The target is the DUF1439 domain-containing protein from Azohydromonas, in a sequence that may cover only one domain of it, and the binder is a small designed protein of 68 residues.

Target sequence: MNTARRRLLLSFPFLGLAGCAGLGLPSQLTLTQAELDERLARRFPRTQRVLEVLELTLSAPRVALLPQSNRLACDFALGLRDRLFDSQYAGRIGFDTGLRWEPSDATLRLSQVTVQRLELDTAPRALSAQGQRLGRLLAEQLLEGFTLWQMPEEQHRRLQRAGLTVGPIEVTEQGLVARFTPLAPR
Starting binder sequence: SDELKEAVLEKADEEQAPLIIEIIRLKKKLEREGPDEETKKKIKSLNKQFDKHMKETAEELEAIDENQ

In silico complex, binder last:
């Protein structure tokens, strides 16, 4: 008995097609796996000194789509520099995340970032246990709200004039999809 | 002992996590809203508190190792 597993794998790109005809917009936001990978590759490596004594570097992103949970699974090479004891750690971080639309600046952002594993390959004595705990917290806080994509300003204004916003973001086997939906009544 | 080190790390997490969270929140506020001298002063003060707590934790852990 074959279950009717209809994969709606019509992977026709919607970007660049004739969108909403009177608005000059596509009917939905679509990012393929390849486009997602490319955007991440352009934004990394990224080094940030958020704390005076700790610098975090994330590089070499890998992303998997998780349609069943509507999330992304991500894996990065991790560098952590402890400036208090002049030590460096190298390793990997694995996390999963949801996605949200931020209407105020028209961005697609990571949301509800959960670190699943953090492995540090080199751990000098002075800070190993404390540094590992802080590194996890740092990574979760820094990745929360990270901008994955910015809608062009002209497109955003057209969407607003049409009374539309970006609807719920769906993670599919082919990429990310969100339909445009009406703004809530005023 | 390992139990003593674990207790020190747990206390450190409770004291340090709110500082880190607030520092990151304030840095994101500056990115969103632009420069604000009161916010910059607060971040600097929180960083000093964090650095002090981090040093104190490291000293406690070293003291436990030495007194084994």
């Amino acid at each position: 008995m074959n279950t009717a597993r209809r994969r709606l794998l019509l992977s026709f790109p919607f970007l660049g097609l004739a969108g909403c005809a009177g608005l000059g917009l596509p009917s939905q936001l679509t990012l393929t796996q390849a486009e997602l990978d490319e955007r991440l590759a352009r934004r990394f490596p990224r080094t940030q000194r958020v704390l005076e004594v700790l610098e975090l570097t994330l590089s070499a992103p890998r992303v998997a789509l998780l349609p069943q949970s509507n999330r992304l699974a991500c894996d990065f090479a991790l560098g952590l520099r402890d400036r208090l004891f002049d030590s460096q750690y190298a390793g990997r971080i694995g996390f999963d995340t949801g996605l949200r639309w931020e209407p105020s600046d028209a961005t697609l952002r990571l949301s509800q970032v959960t670190v699943q594993r953090l492995e540090l390959d080199t751990a000098p004595r002075a800070l190993s246990a404390q540094g590992q705990r802080l590194g996890r917290l740092l990574a979760e806080q820094l990745l929360e709200g990270f901008t994955l994509w910015q809608m062009p300003e002209e497109q955003h204004r057209r969407l607003q004039r049409a009374g539309l916003t970006v609807g719920p973001i769906e993670v599919t086997e082919q990429g990310l999809v969100a339909r445009f939906t009406p703004l809530a009544p005023r | 002992s390992d139990e003593l080190k674990e207790a020190v790390l747990e206390k450190a997490d409770e004291e340090q996590a709110p500082l880190i969270i607030e520092i990151i929140r304030l840095k994101k506020k500056l990115e969103r809203e632009g420069p604000d001298e009161e916010t910059k002063k607060k971040i600097k003060s929180l960083n000093k508190q964090f650095d002090k707590h981090m040093k104190e934790t490291a000293e406690e852990l070293e003291a436990i190792d030495e007194n084994q």

Every structure and every verdict on binding here is computed; nothing has been measured in the laboratory.

The first mutant carries p.Lys55Glu + p.Glu62Met, both on the binder's second helix. In the starting design, which serves as the first template, binder Lys55 lies against target Leu84, while binder Glu62 forms a salt bridge with target Arg125. The mutant ranks level with the template, which is kept. Its modelled pose is too uncertain to show what the new side chains touch, so the loss of a charge pair on paper comes with no visible penalty and no clear explanation.

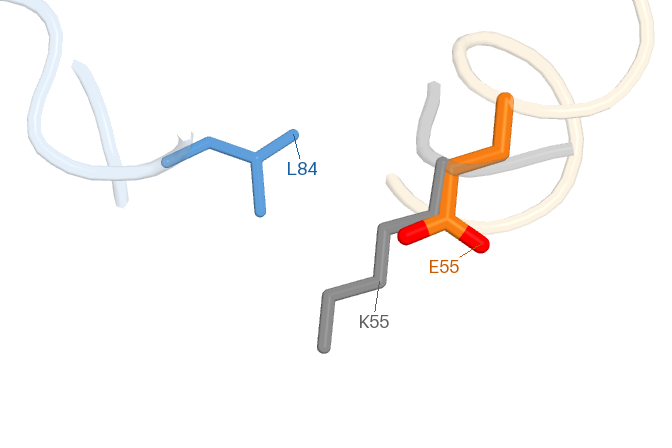
Close-up of p.Lys55Glu near target Leu84, with the old side chain in gray, the new one in orange and the target's residue in blue. The close-ups each come from a single predicted structure, whose polar contacts are dashed; only those that persist from model to model count as bonds in the text.

Next comes p.Ile23Val on the binder's first helix, where Ile23 rests against target Leu51, a loop residue. Predicted affinity is essentially unchanged, and the template stays as it was. Val23 still reaches Leu51. Valine is one carbon smaller but just as nonpolar, which probably explains why the swap is tolerated. Elsewhere, binder Ile20 now meets target Leu138, and binder Lys5 comes near target Arg125, a pairing of two positive charges.

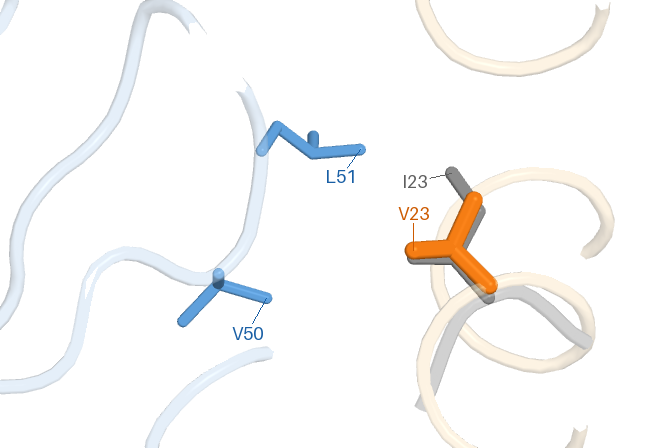
Close-up of p.Ile23Val, with target Val50 and Leu51.

The edit p.Glu10His replaces an acid on helix 1 that makes only slight contact with target Arg133. The mutant and the template rank about equally, so the edit is not carried forward. The new side chain cannot be placed with confidence. Since Glu10 makes so little contact to begin with, there may simply be little to lose.

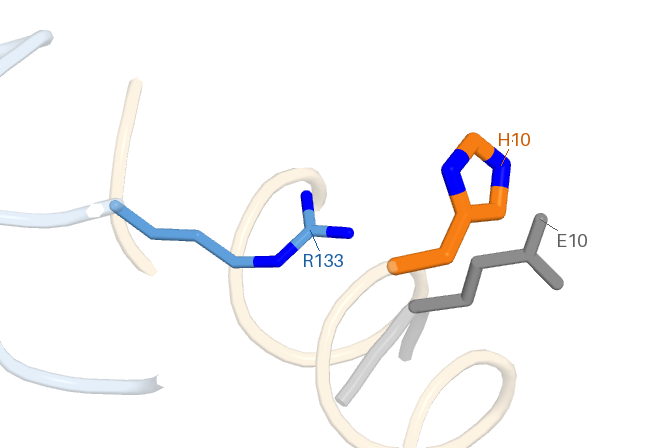
Close-up of p.Glu10His, with target Arg133.

With p.Leu9Ile, the edit falls on a helix 1 residue that lies against Ala129, Gln130 and Arg133 on a target helix. The modelled interface deteriorates, and Leu9 is retained. No reliable contacts can be read for Ile9. The two side chains are equally large and equally greasy, so the likelier inference is that the shape of leucine matters here, not its hydrophobicity alone.

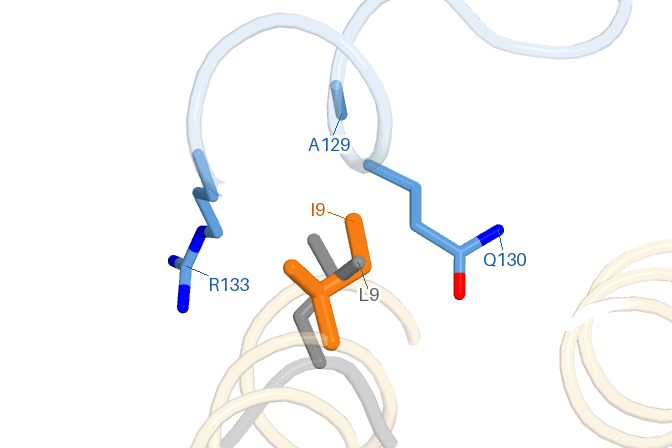
Close-up of p.Leu9Ile, the variant laid onto the earlier design's pose, with target Ala129, Gln130 and Arg133.

The mutant p.Glu31Tyr changes a residue near the end of helix 1 that only grazes target Gln48. It ranks lower than the template and is dropped. The model gives no dependable position for Tyr31, and the old contact was too slight to account for the loss. A bulky aromatic ring in place of a small acid may fit poorly at this edge, but the contacts do not settle it.

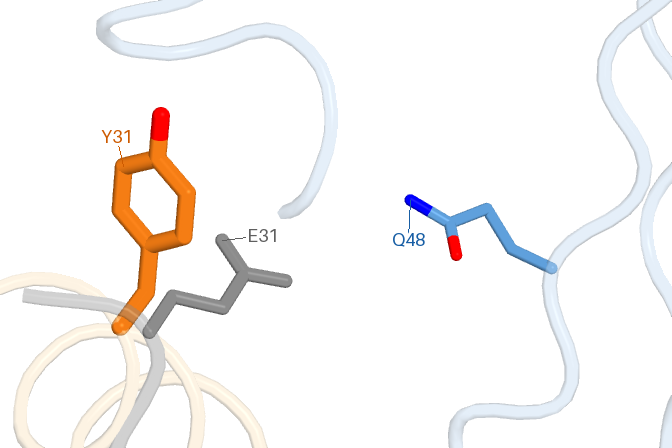
Close-up of p.Glu31Tyr, with target Gln48.

In p.Met54Tyr, the edit is on helix 2, where binder Met54 lies against target Leu84 and Leu134. Predicted affinity rises by a large margin, and Tyr54 becomes part of the template. The tyrosine touches target Val53, Asp82, Leu84, Phe85, Gln130 and Leu134, and also hydrogen-bonds to Asp82. A plausible reading is that its ring covers the nonpolar residues while its hydroxyl satisfies a polar neighbor, something methionine cannot do.

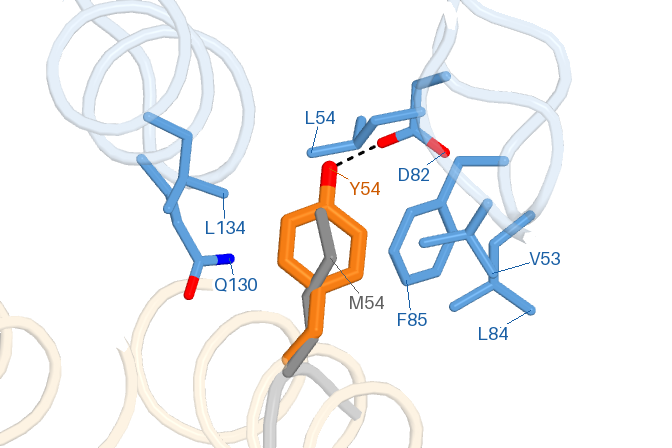
Close-up of p.Met54Tyr, with target Val53, Leu54, Asp82, Leu84, Phe85, Gln130 and Leu134.

The edit p.Phe50Tyr sits one helical turn earlier. Binder Phe50 is surrounded by target Leu51, Val53, Leu54 and Leu134, all nonpolar. The mutant ranks far lower, and Phe50 stays. Its pose is too unsure to show where Tyr50 goes. The two side chains differ only by a hydroxyl, so the probable cost is placing a polar group among greasy neighbors that offer it no side-chain partner.

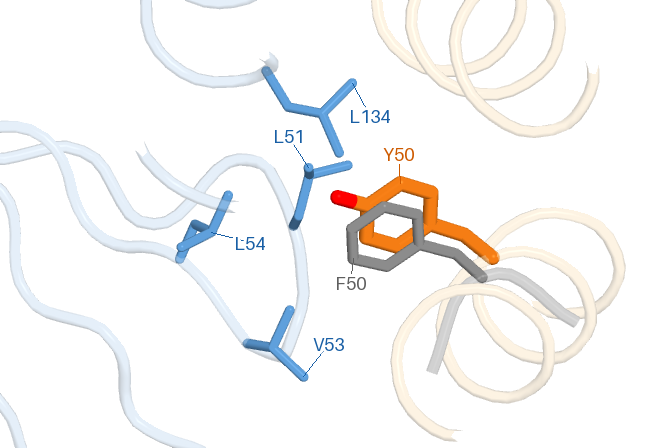
Close-up of p.Phe50Tyr, with target Leu51, Val53, Leu54 and Leu134.

The double mutant p.Ile24Tyr + p.Lys55Trp puts an aromatic on each helix. Binder Ile24 lies against target Val50 and Gln141, and binder Lys55 against target Leu84. The pair is predicted to diminish binding severely, and neither edit is kept. Tyr24 contacts Gln141 and Leu142 but gives up Val50; Trp55 keeps Leu84 and adds Phe85. Added bulk at position 24 may be the problem, yet the edits came together and the blame cannot be divided.

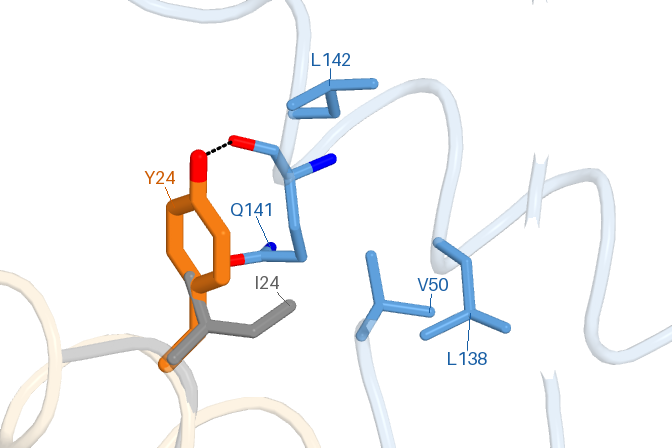
Close-up of p.Ile24Tyr, with target Val50, Leu138, Gln141 and Leu142.

Another double mutant, p.Ile21Leu + p.Leu61Lys, changes binder Ile21, which meets target Gln141, and binder Leu61, on helix 2, which meets target Ala126. The modelled interface deteriorates sharply, and the template is unchanged. Neither new side chain has a trustworthy pose. Swapping leucine for a charged lysine beside an alanine is the more drastic change chemically, but this pair cannot show which edit does the harm.

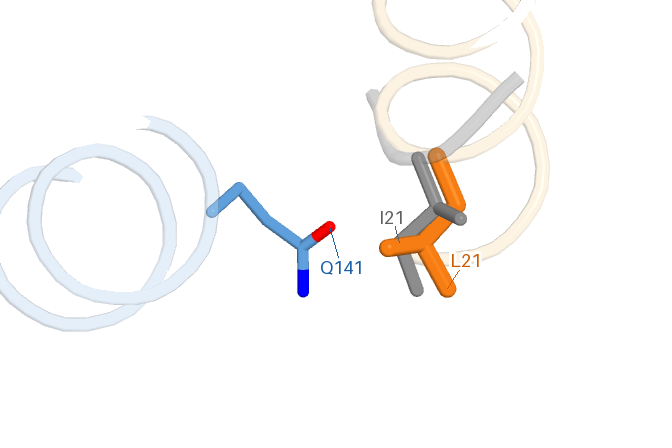
Close-up of p.Ile21Leu, the variant laid onto the earlier design's pose, with target Gln141.

The edit p.Lys27His is on helix 1, where the side chain of Lys27 hydrogen-bonds to the backbone of target Arg49 and Val50. The mutant ranks higher, and His27 joins the template. Histidine lies against Val50, and binder Asp51 now touches target Val53. The lysine's hydrogen bonds are gone, so the gain may come from a flatter, less strongly charged side chain suiting a nonpolar neighbor.

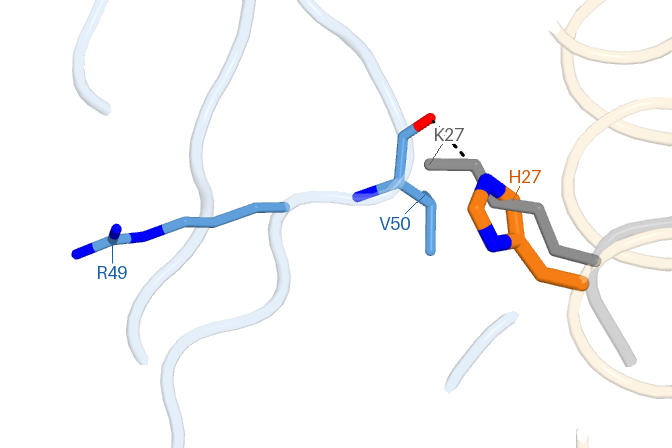
Close-up of p.Lys27His, with target Arg49 and Val50.

In p.Glu6Asp + p.Thr57Val, binder Glu6 begins with a salt bridge to target Arg133, and binder Thr57 lies against target Gln130. Predicted affinity barely moves, and both original residues stay. Asp6 makes no lasting contact with the target, perhaps because its side chain is shorter, while Val57 still meets Gln130. The lost salt bridge therefore has no visible cost, though a small effect of one edit could be masking the other.

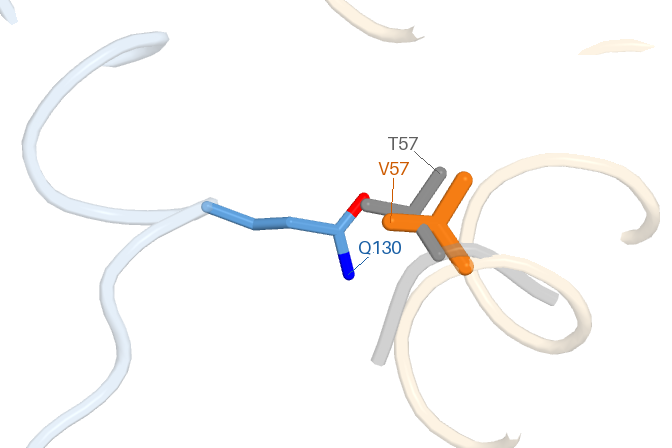
Close-up of p.Thr57Val, with target Gln130.

The mutant p.Ala58Ser alters a small helix 2 residue that touches target Phe85 and Leu127. It ranks on a par with the template, so Ala58 remains. Ser58 keeps Phe85, loses Leu127 and gains a hydrogen bond to Gln130. One nonpolar contact seems to be traded for one polar contact, with no net benefit.

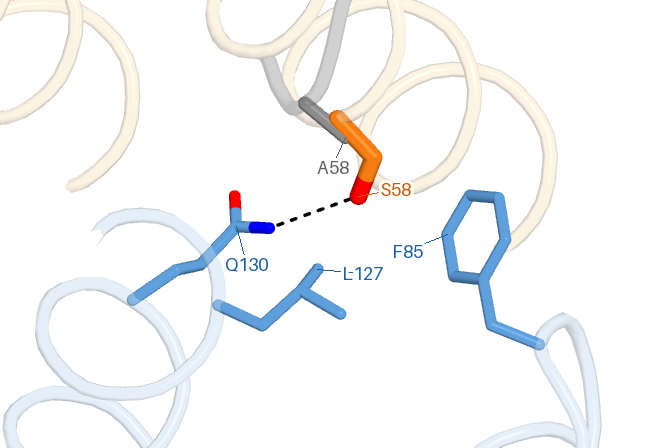
Close-up of p.Ala58Ser, with target Phe85, Leu127 and Gln130.

The edits p.Glu10Asp + p.Asp51Thr follow. Binder Glu10 makes slight contact with target Arg133; binder Asp51, on helix 2, touches target Val53 but also sits close to target Glu52, another negative charge. The pair is predicted to boost binding, and both edits enter the template. Asp10 forms a salt bridge with Arg133, and Thr51 keeps Val53 without the charge that faced Glu52. Either change could plausibly help, and this mutant alone cannot separate them.

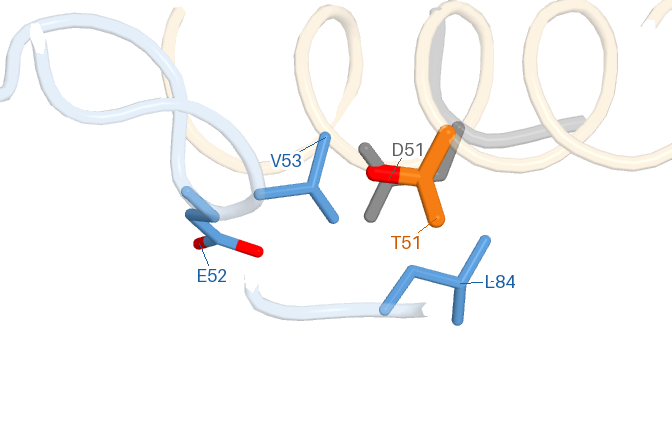
Close-up of p.Asp51Thr, with target Glu52, Val53 and Leu84.

With p.Gln16Phe, a helix 1 glutamine that hydrogen-bonds to target Gln130 becomes a large aromatic. The mutant ranks about the same, and Gln16 is kept. Phe16 lies against Gln130 and Leu134, while neighboring Ile20 exchanges target Leu51 for Leu138. New nonpolar contact appears to offset the lost hydrogen bond and nothing more.

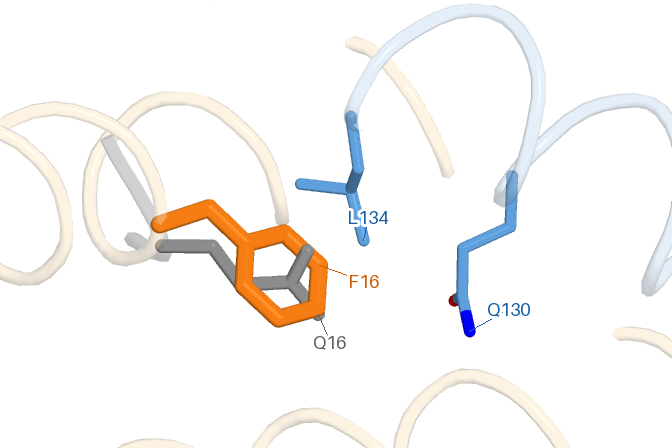
Close-up of p.Gln16Phe, with target Gln130 and Leu134.

The edit p.Ile24Gln returns to position 24, now without a partner edit. In the current template, binder Ile24 touches target Val50, Leu138, Gln141 and Leu142. The mutant ranks lower, and Ile24 stays. Gln24 keeps only Val50 and Gln141. Binder Ile21 also loses Gln141, and binder Lys28 loses its hydrogen bonds to the backbone of Gln141 and Glu144. A polar side chain probably suits this largely nonpolar spot poorly.

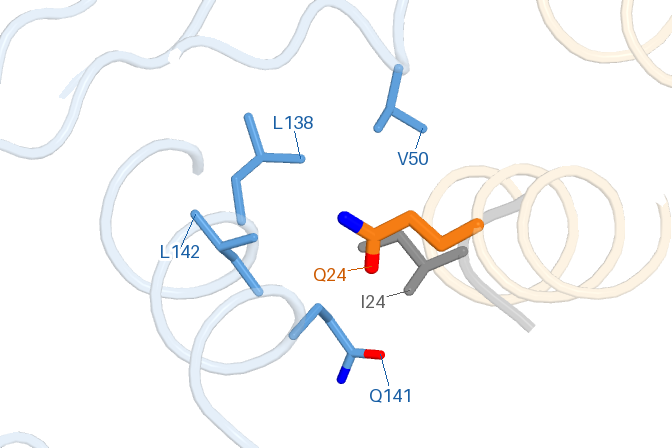
Close-up of p.Ile24Gln, with target Val50, Leu138, Gln141 and Leu142.

The mutant p.Asp10Glu reverses one of the two edits adopted together, leaving Thr51 in place. Binder Asp10 has its salt bridge with target Arg133. Predicted affinity is nearly identical, and Asp10 remains. Glu10 only skims Arg133. Since the salt bridge can go without a visible cost, the earlier gain probably owes more to Thr51 than to Asp10.

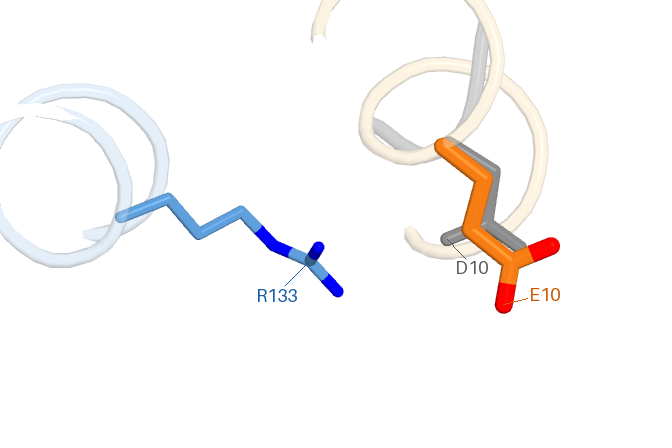
Close-up of p.Asp10Glu, with target Arg133.

In p.Ile20Val, a helix 1 residue lying against target Leu51 and Leu137 is trimmed by one carbon. The modelled interface improves, and Val20 is carried forward. It keeps both leucines, and binder Ala58 regains target Leu127. The smaller side chain may let the helices settle slightly better, but the contacts explain the gain only in part.

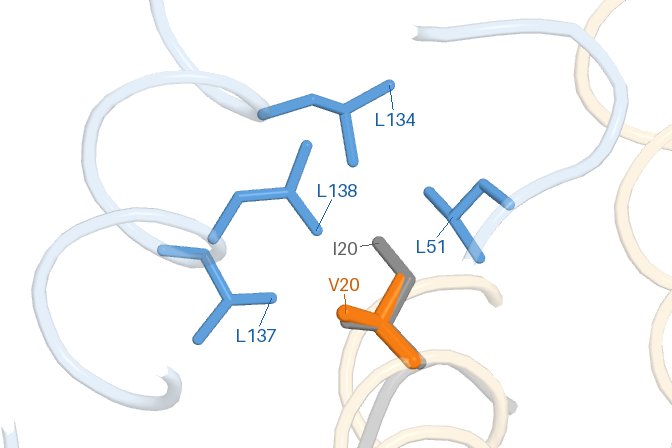
Close-up of p.Ile20Val, with target Leu51, Leu134, Leu137 and Leu138.

The mutant p.His27Asn + p.Leu61Ser changes binder His27, whose side chain now hydrogen-bonds to the backbone of target Val50 as well as lying against it, and binder Leu61, which lightly touches target Gln130. It ranks lower, and neither edit is adopted. Asn27 keeps contact with Val50 but not the hydrogen bond, and Ser61 only brushes Ala126. Binder Leu9 loses Ala129 and Ile24 loses Val50, while Asp13 gains contact with Arg133. Both edits shrink a side chain and may weaken the fit, but their shares are unknown.

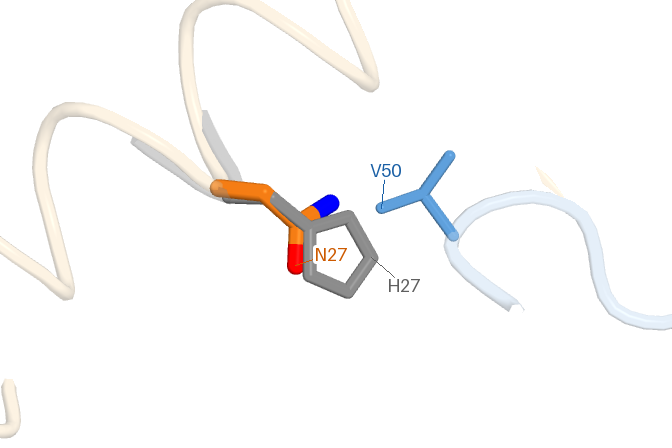
Close-up of p.His27Asn, with target Val50.

The overall best is therefore the template holding p.Met54Tyr, p.Lys27His, p.Glu10Asp, p.Asp51Thr and p.Ile20Val, which ranks far above the starting design in the predictions.

Final binder sequence: SDELKEAVLDKADEEQAPLVIEIIRLHKKLEREGPDEETKKKIKSLNKQFTKHYKETAEELEAIDENQ

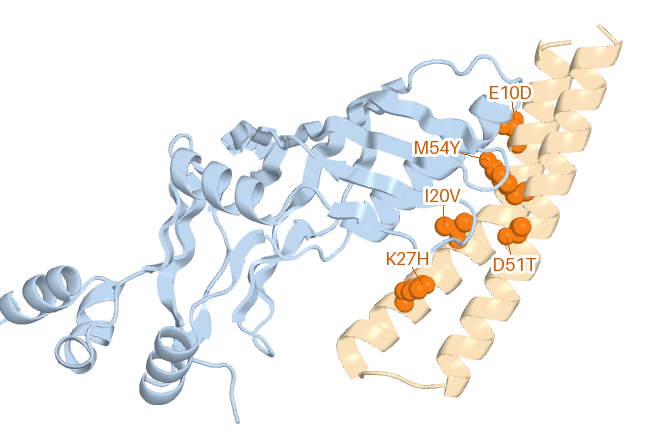
The whole final complex, with the target in pale blue, the binder in pale orange and the side chains that differ from the start as orange spheres.

What the predictions favor for this target is a nonpolar core with polar groups only where a partner waits. On the binder's first helix, Leu9, Val20, Ile23 and Ile24 face the target's greasy surface. Position 9 prefers leucine to isoleucine, position 20 favors valine, position 23 accepts either isoleucine or valine, and position 24 should stay nonpolar and perhaps modest in size. On the second helix, Phe50 needs a purely nonpolar ring, whereas position 54 rewards tyrosine, whose hydroxyl has target Asp82 beside it. The same hydroxyl is thus favored at one position and disfavored at the other.

Around target Val50, histidine at position 27 does better than lysine. Near target Glu52, an uncharged threonine at position 51 seems preferable to an acid. Acids at positions 6, 10 and 13 suit target Arg133, but losing the salt bridge at 6 or 10 shows no clear cost, so they look supportive rather than decisive. Positions 16 and 58 tolerate change without gaining from it.

The things to avoid are polar groups buried without partners, negative charge beside Glu52 and a tyrosine at position 31. Caution also applies to polar replacements of Leu61 and to changing Ile21, though those warnings rest on paired edits and remain tentative.